Researcher: The target is the bacterial 3-oxoacyl-[acyl-carrier-protein] reductase FabG: MTSAQRTVLISGANKGIGLETARQLAAEGYRVYVGTRDLANGQAAIESLHLPDADLRAIQLDVTDAASVAAAAAQIDAEVGQLDVLINNAGIAIDLAPPSQVGLDKMRQTYDVNVYGPITLTQAMLPLLRKAQTRVVVNLSSELGSTTLHGYPDFAYYGVNLAAYNMSKAALNMYTVLLAKELRDEGFHINAINPGYTATDLNNHQGTRSVQQAAAVVVKYATLDKSGPNGGFYTDGGAMPW

The starting design is a 65-residue minibinder: MRSKEYEKALKILKKLAEKFKDHPEASYIRDLVEAFEKEKGDDNLATLKFRVSEVKLDFGADDVQ

This is the structural model for those sequences.
Amino acid sequence: MTSAQRTVLISGANKGIGLETARQLAAEGYRVYVGTRDLANGQAAIESLHLPDADLRAIQLDVTDAASVAAAAAQIDAEVGQLDVLINNAGIAIDLAPPSQVGLDKMRQTYDVNVYGPITLTQAMLPLLRKAQTRVVVNLSSELGSTTLHGYPDFAYYGVNLAAYNMSKAALNMYTVLLAKELRDEGFHINAINPGYTATDLNNHQGTRSVQQAAAVVVKYATLDKSGPNGGFYTDGGAMPW
Amino acid sequence: MRSKEYEKALKILKKLAEKFKDHPEASYIRDLVEAFEKEKGDDNLATLKFRVSEVKLDFGADDVQ
């Protein structure tokens, strides 16, 4: 039995997988900060969960805005004084052009959110994470960022050649590996997660997997004990190749 | 030119665009519909299917068929 409630921050948590992850963690008794660019949207999202006894808190957070990130860290420090789990969930996928034609404006926009966002947010939250006994960072990545899997023509997403998105997730994967290695003696569990797919990889195979199933993968790697992995790439079926 | 499979996936994407037309973070779905409507064949079918799945997960809309 832990003596204190554990605290989670989720970026981009006002909808989709981020919100469902917040719901599942809050239902398990975590204090959950729902990171949202617009506070009104975050409040509405929390109310839509119908969990009146849960500790769900909207917090203004735009991962591309250094002042917003600093303010969120200061708010969590003032209200709680530590952070047990950081979930870098905010992400975008805005490109359609093949690699030979991808525009650098799309690349920059994608990297600002998917790469620099997690880096900036993680750096800002490290002081709070270091105050916790369980120190967990979950990076929402994608199998689309696996350079290994894209080498196999029978990979379910072999034909998905989103240069900005796929490269951004590969970059996030490398950041995950490097940070996990740097902090290995500080008791961190820092992993990249593909929430994506199992029974619903593509619509024409088995339909779309549920948001609840995708969030459950994130929750699994957000709720690790001290024996859990550090510096890996995972889905609900286990380890994935980089 | 475009297969029945492409048309089915595009129809689902259009339903998602309509369902979330007033959502402040959903304007990109209409941009996706416009982009995929301009395709003349199936070269981007895999990407279209991926984007349908991604939008469903992004908005918790796995019930749209």

How does it sit?

Modeller: Every structure and binding outcome here is computed, not measured. The binder leans mainly on its third helix. Its Phe50 rests against target Leu144, Val160 and Leu162, its Leu57 meets target Ile17 and Val211, and its Asp58 forms a salt bridge with target Lys15. From the second helix, binder Leu32 and Phe36 cover target Leu96.

Researcher: What do the binder substitutions Lys49→Tyr, Lys56→Glu and Asp62→Gln do?

Modeller: Predicted affinity falls. Originally Lys56 touches target Thr208, Asp62 touches target Ser210, and Lys49 has no regular partner. The mutant has no reliable placement, so its contacts cannot explain the loss.

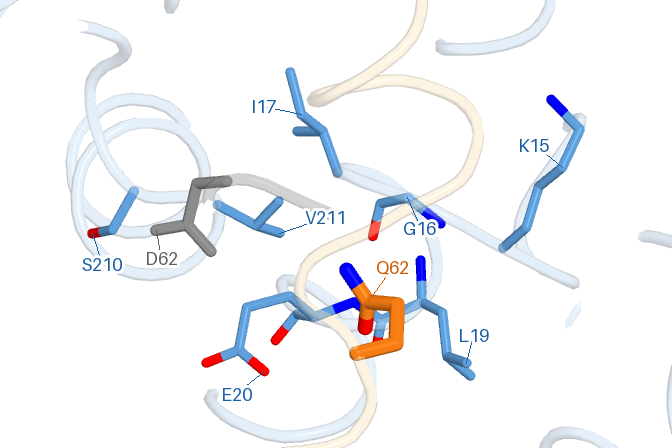
Asp62→Gln overlaid on the earlier pose near target Ser210 and Val211, with the old side chain gray, the new one orange and target residues blue. Dashes in these pictures mark polar contacts in a single prediction; only those that persist from model to model count as bonds in the text.

Researcher: And Asp58→Phe with Asp62→His?

Modeller: The modelled interaction gets much weaker. Phenylalanine cannot keep the salt bridge to target Lys15, but the pose is again too uncertain to establish a cause. The starting design remains the parent sequence.

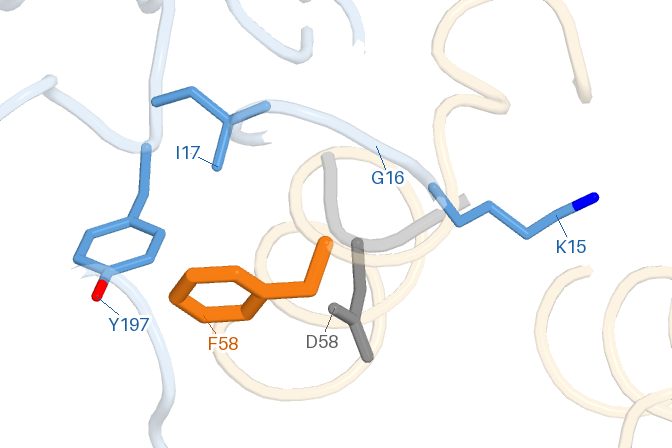
Asp58→Phe near target Lys15, Gly16 and Ile17.

Researcher: What about Leu32→Ile and Ala46→Asp?

Modeller: Predicted affinity holds about level. Ile32 still meets target Leu96, and Asp46 stays against target Gly159. A few contacts appear elsewhere without evident benefit, and neither substitution is kept.

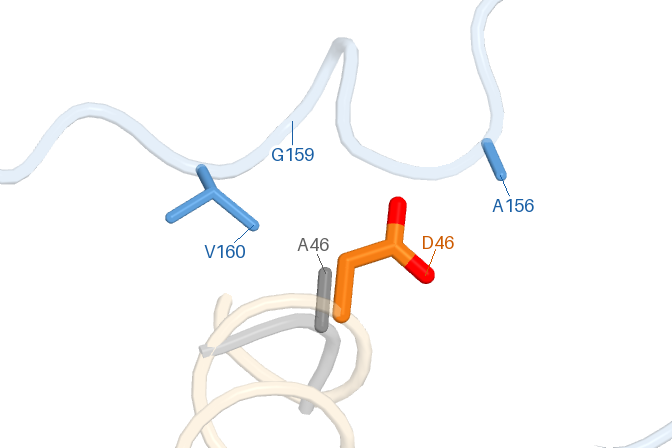
Ala46→Asp beside target Gly159 and Val160.

Researcher: Lys56→Glu alone?

Modeller: It weakens the modelled interaction. The residue leaves target Thr208 to hydrogen-bond with target His205, the pose shifts, and binder Asp62 loses target Ser210. The new bond apparently does not pay for the rearrangement.

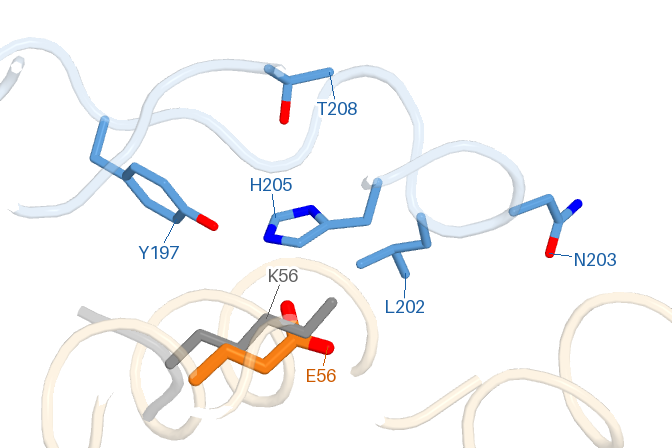
Lys56→Glu with target His205 and Thr208.

Researcher: How does a mutant with Leu32→Ile, Glu54→Asp and Phe59→Tyr fare?

Modeller: Its predicted affinity falls. Tyr59 keeps target Lys15 and Asp54 still only grazes target Ala93, but Ile32 slips off target Leu96. The binder also loses Asp58's salt bridge and Glu25's hydrogen bond to target Asn14. These losses may add up, though no single substitution can be blamed.

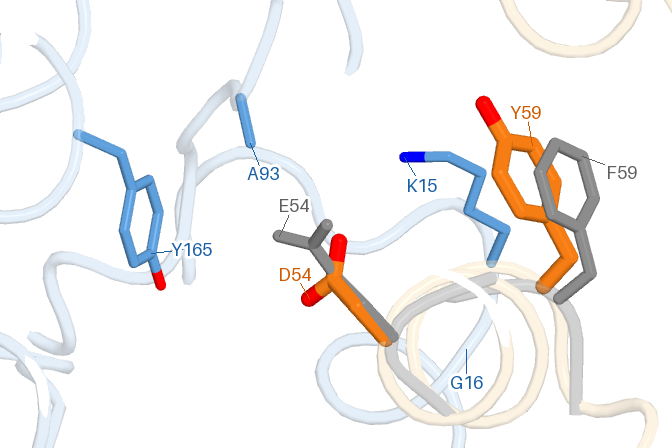
Phe59→Tyr and Glu54→Asp with target Lys15, Ala93 and Tyr165.

Researcher: What happens with Arg30→Glu and Glu54→Phe?

Modeller: The modelled interaction gets stronger, and this becomes the parent sequence. Glu54 hardly reached target Ala93, whereas Phe54, on the third helix, nestles against target Ile92, Ala93, Tyr165 and Tyr197. A ring plausibly suits that hydrophobic, aromatic surface better than a carboxylate, which is costly to bury. Position 30 has no steady contact either way, so the contacts point to Phe54, although the pair is not separated.

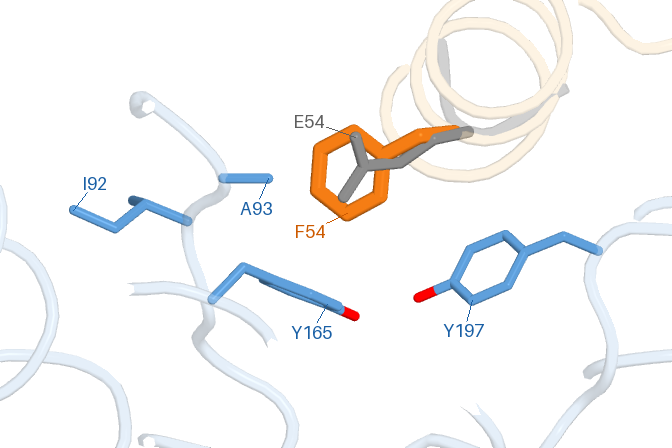
Glu54→Phe among target Ile92, Ala93, Tyr165 and Tyr197.

Researcher: On that background, Leu32→Lys?

Modeller: Predicted affinity falls. Leucine now only brushes target Leu96, while lysine reaches it and hydrogen-bonds to the backbone of target Ile94. However, binder Tyr28 loses its hold on target Ala93. That trade, or a charge beside hydrophobic residues, may be the cost.

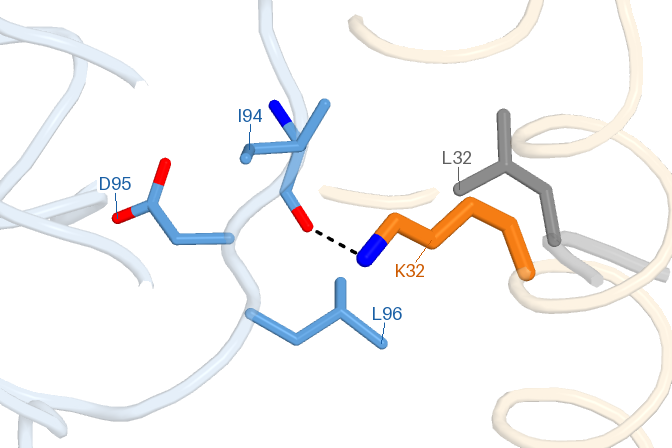
Leu32→Lys beside target Ile94, Asp95 and Leu96.

Researcher: Ala35→Thr and Glu37→Asp?

Modeller: The modelled interaction is essentially unchanged. Both lie on the second helix, where position 35 skims target Leu96 before and after, and position 37 has no lasting contact. The parent sequence stays.

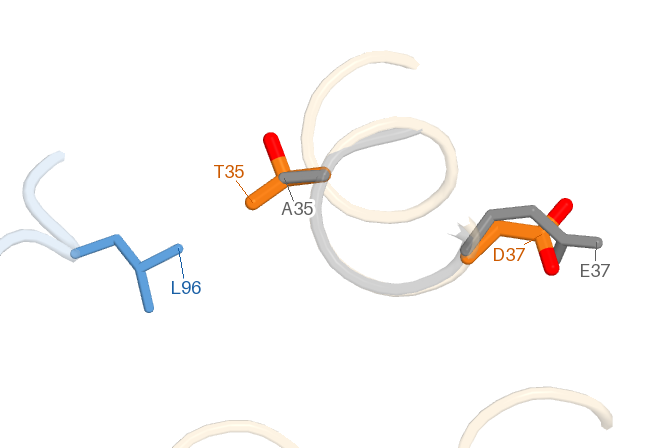
Ala35→Thr and Glu37→Asp, with target Leu96.

Researcher: What does Asp58→Gln do?

Modeller: It leaves predicted affinity about the same and is not adopted. The salt bridge to target Lys15 gives way to faint contacts with target Lys15, Gly16 and Gly91. So that charge pair seems dispensable here, perhaps because water competes for both partners.

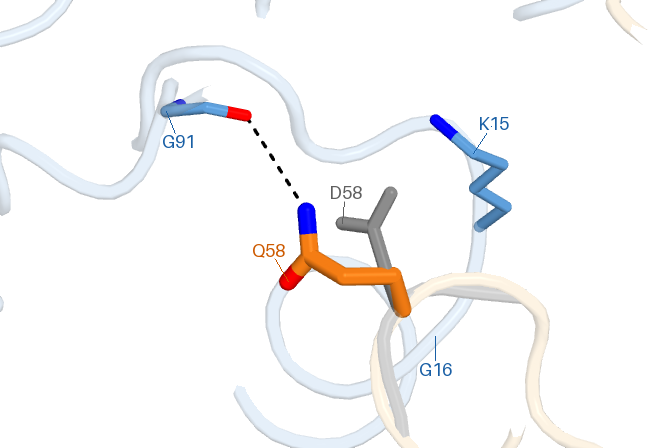
Asp58→Gln near target Lys15, Gly16 and Gly91.

Researcher: And Lys56→Ile with Gly60→Glu?

Modeller: Together they make the modelled interaction weaker. Ile56 moves from target Thr208 to Tyr197, which binder Phe54 loses. In the loop, Glu60 presses on target Gly16 and Val211, which glycine scarcely touched, and brings its charge close to target Glu20. Repulsion is a plausible cause, but it is not isolated.

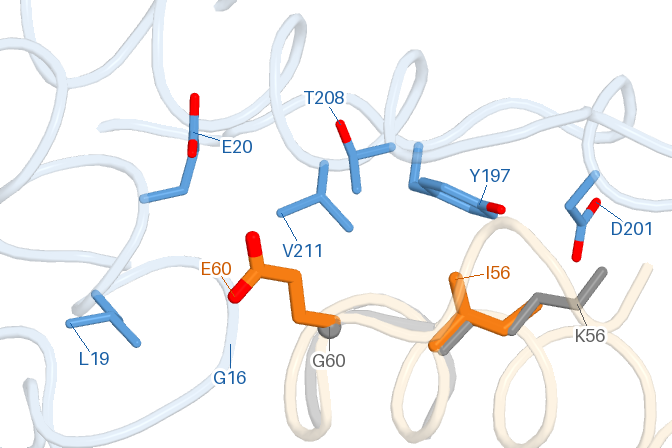
Gly60→Glu and Lys56→Ile with target Glu20, Tyr197 and Val211.

Researcher: What of Phe59→Leu, Ala61→Val and Asp62→Arg?

Modeller: Predicted affinity falls for this mutant. Leu59 still meets target Lys15, but Val61 loses a slight contact with target Val211, and Arg62 gives up target Ser210 and Val211. Those residues begin a helix, where exposed backbone NH groups often favor aspartate over arginine. That may contribute, as may binder Tyr28 leaving target Ala93.

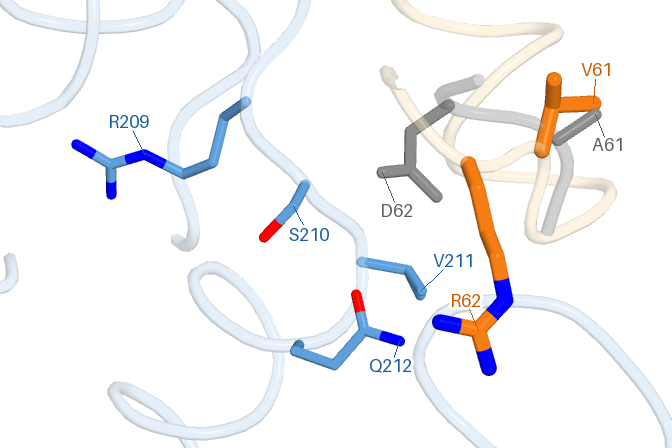
Asp62→Arg and Ala61→Val near target Ser210 and Val211.

Researcher: Arg51→Phe?

Modeller: Predicted affinity rises, and the substitution joins the parent sequence. On the third helix, arginine touched target Ala93 and hydrogen-bonded to the backbone of target Asp95. Phenylalanine gives up that bond, keeps Ala93 and adds target Leu96 and Leu162. Covering those leucines is probably worth more than the polar contact.

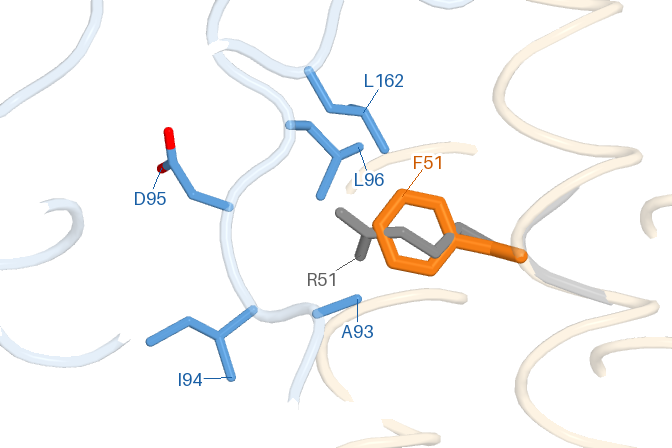
Arg51→Phe among target Ala93, Asp95, Leu96 and Leu162.

Researcher: How about Phe50→Ala, Val52→Gln and Asp58→Asn?

Modeller: The modelled interaction weakens sharply. Ala50 retains target Tyr157 and Val160 but cannot reach target Leu144, Leu162 or Tyr165. Position 52 has no steady partner, and Asn58 loses the salt bridge. Since glutamine was tolerated at 58, the missing ring is the likeliest cause, though the substitutions come together.

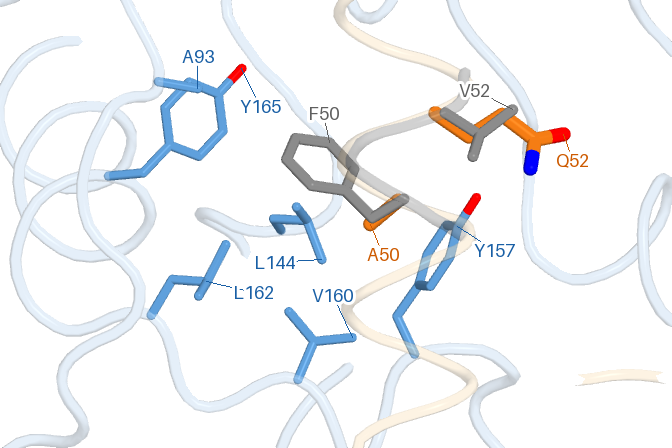
Phe50→Ala and Val52→Gln, with target Leu144, Leu162 and Tyr165.

Researcher: Lys40→Glu?

Modeller: There is no real change in predicted affinity. Neither side chain at this loop position engages the target, so reversing the charge seems to matter little. The parent sequence keeps its lysine.

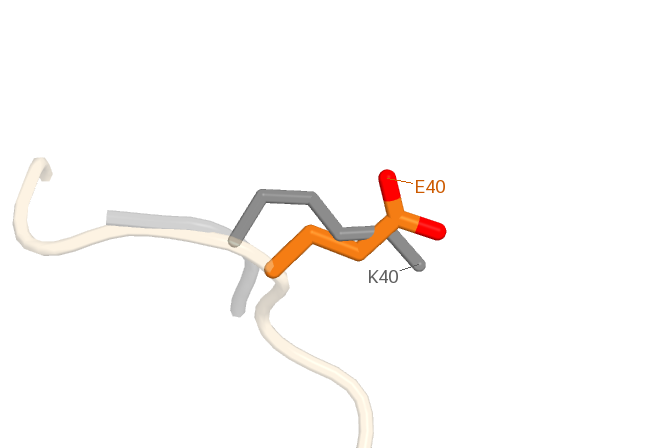
Lys40→Glu, with no target residue close enough to draw.

Researcher: And Ala35→Trp, Phe50→Val and Asp58→Tyr?

Modeller: The modelled interaction gets weaker. Trp35 makes fuller contact with target Leu96, and Tyr58 lies against target Lys15 without a salt bridge. Val50 holds target Leu144, Tyr157 and Val160 but loses Leu162 and Tyr165. As with alanine, a smaller residue at 50 may underfill the site, although the other substitutions could contribute.

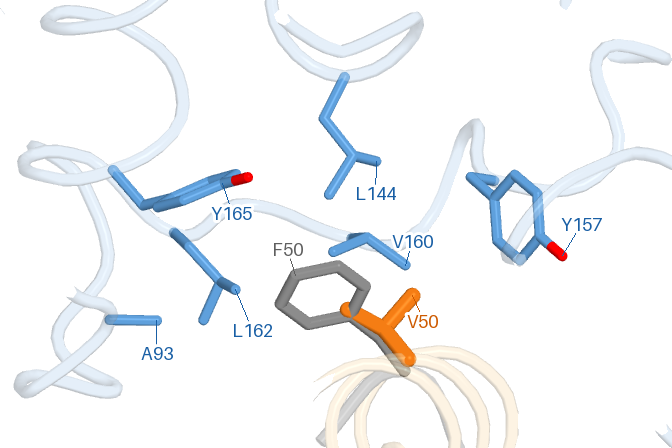
Phe50→Val among target Leu144, Val160, Leu162 and Tyr165.

Researcher: What do Leu32→Val, Gly41→Ser and Lys56→Ile give?

Modeller: A rise in predicted affinity, and all three enter the parent sequence. Val32 settles against target Leu96, which leucine only brushed. Ile56 trades target Thr208 for the ring of Tyr197, a suitable hydrophobic partner, while Ser41 stays off the interface. Binder Glu25 gains target Asn14, Lys15 and Arg37, though binder Tyr28 loses target Ala93. Ile56 also appeared in a mutant that fared worse, so the credit stays with the combination.

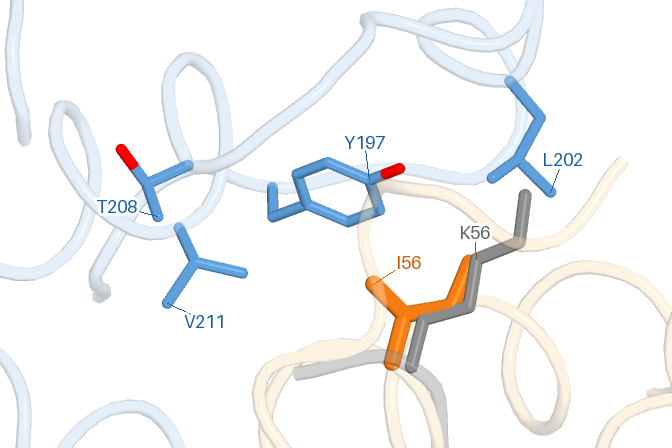
Lys56→Ile near target Tyr197 and Thr208.

Researcher: Ile12→Lys, Phe36→Leu and Phe59→Ala?

Modeller: Predicted affinity falls steeply. Position 12 has no regular target contact, and Leu36 keeps target Leu96. Ala59, however, scarcely reaches target Lys15, and binder His23 and Glu25 lose interactions with that lysine too. The Phe59 ring may organize this patch, but lysine at 12 could also disturb the binder's fold.

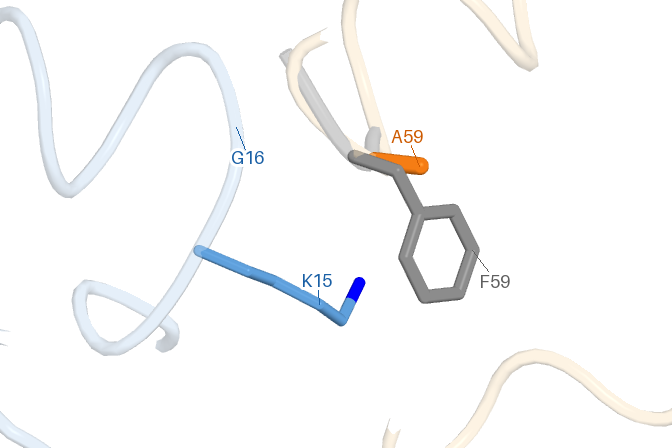
Phe59→Ala near target Lys15 and Gly16.

Researcher: And Phe36→Glu?

Modeller: That makes the modelled interaction weaker. Glu36 still touches target Leu96, but a carboxylate is probably a poor cover for a leucine. Further away, binder Glu25 loses its salt bridge to target Arg37, and binder Phe50 loses target Ala93.

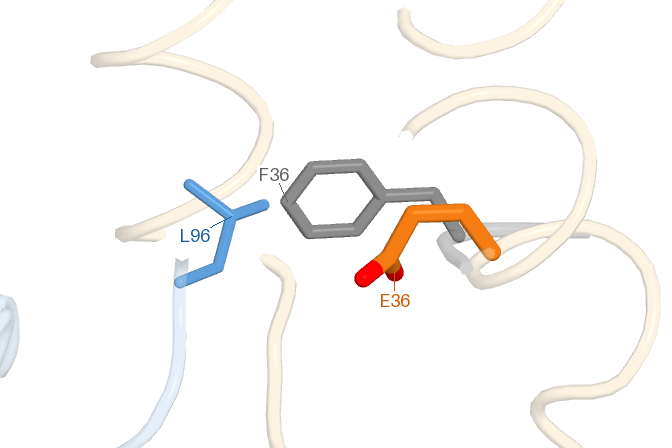
Phe36→Glu against target Leu96.

Researcher: Which design comes out best?

Modeller: The one carrying Arg30→Glu, Leu32→Val, Gly41→Ser, Arg51→Phe, Glu54→Phe and Lys56→Ile. Its predicted affinity is far above that of the start, and its interface is modelled with confidence.

Its sequence is: MRSKEYEKALKILKKLAEKFKDHPEASYIEDVVEAFEKEKSDDNLATLKFFVSFVILDFGADDVQ

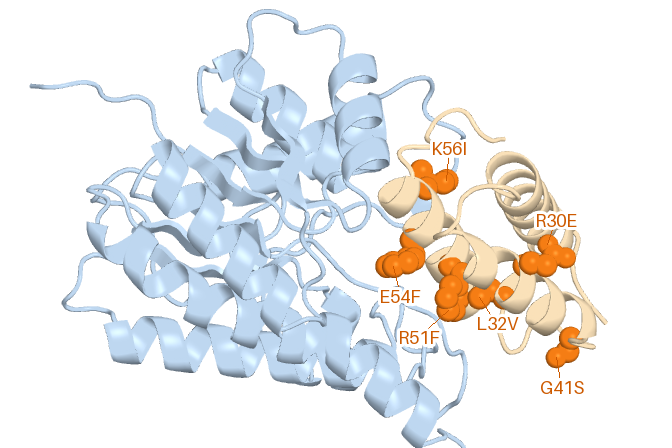
The final complex, with the target pale blue, the binder pale orange and side chains that differ from the start as orange spheres.

Researcher: So what does this target want from a binder?

Modeller: The predictions favor large hydrophobic side chains on the third helix. Binder Phe50, Phe51 and Phe54 together cover target Ile92, Ala93, Leu96, Leu144, Leu162 and Tyr165, while binder Ile56 and Leu57 meet target Tyr197. Nonpolar residues at binder positions 32 and 36 suit target Leu96. At the edges, binder Phe59 and Glu25 attend target Lys15, and binder Asp62 meets target Ser210 and Val211. Binder position 58 accepts aspartate or glutamine.

The predictions disfavor lysine at binder position 32 and glutamate at 36 or 56, even where these add a hydrogen bond. With less certainty, because the substitutions came in groups, they also argue against shrinking Phe50 or Phe59, replacing Asp62, putting an aromatic ring at 58, or placing an acid near target Glu20.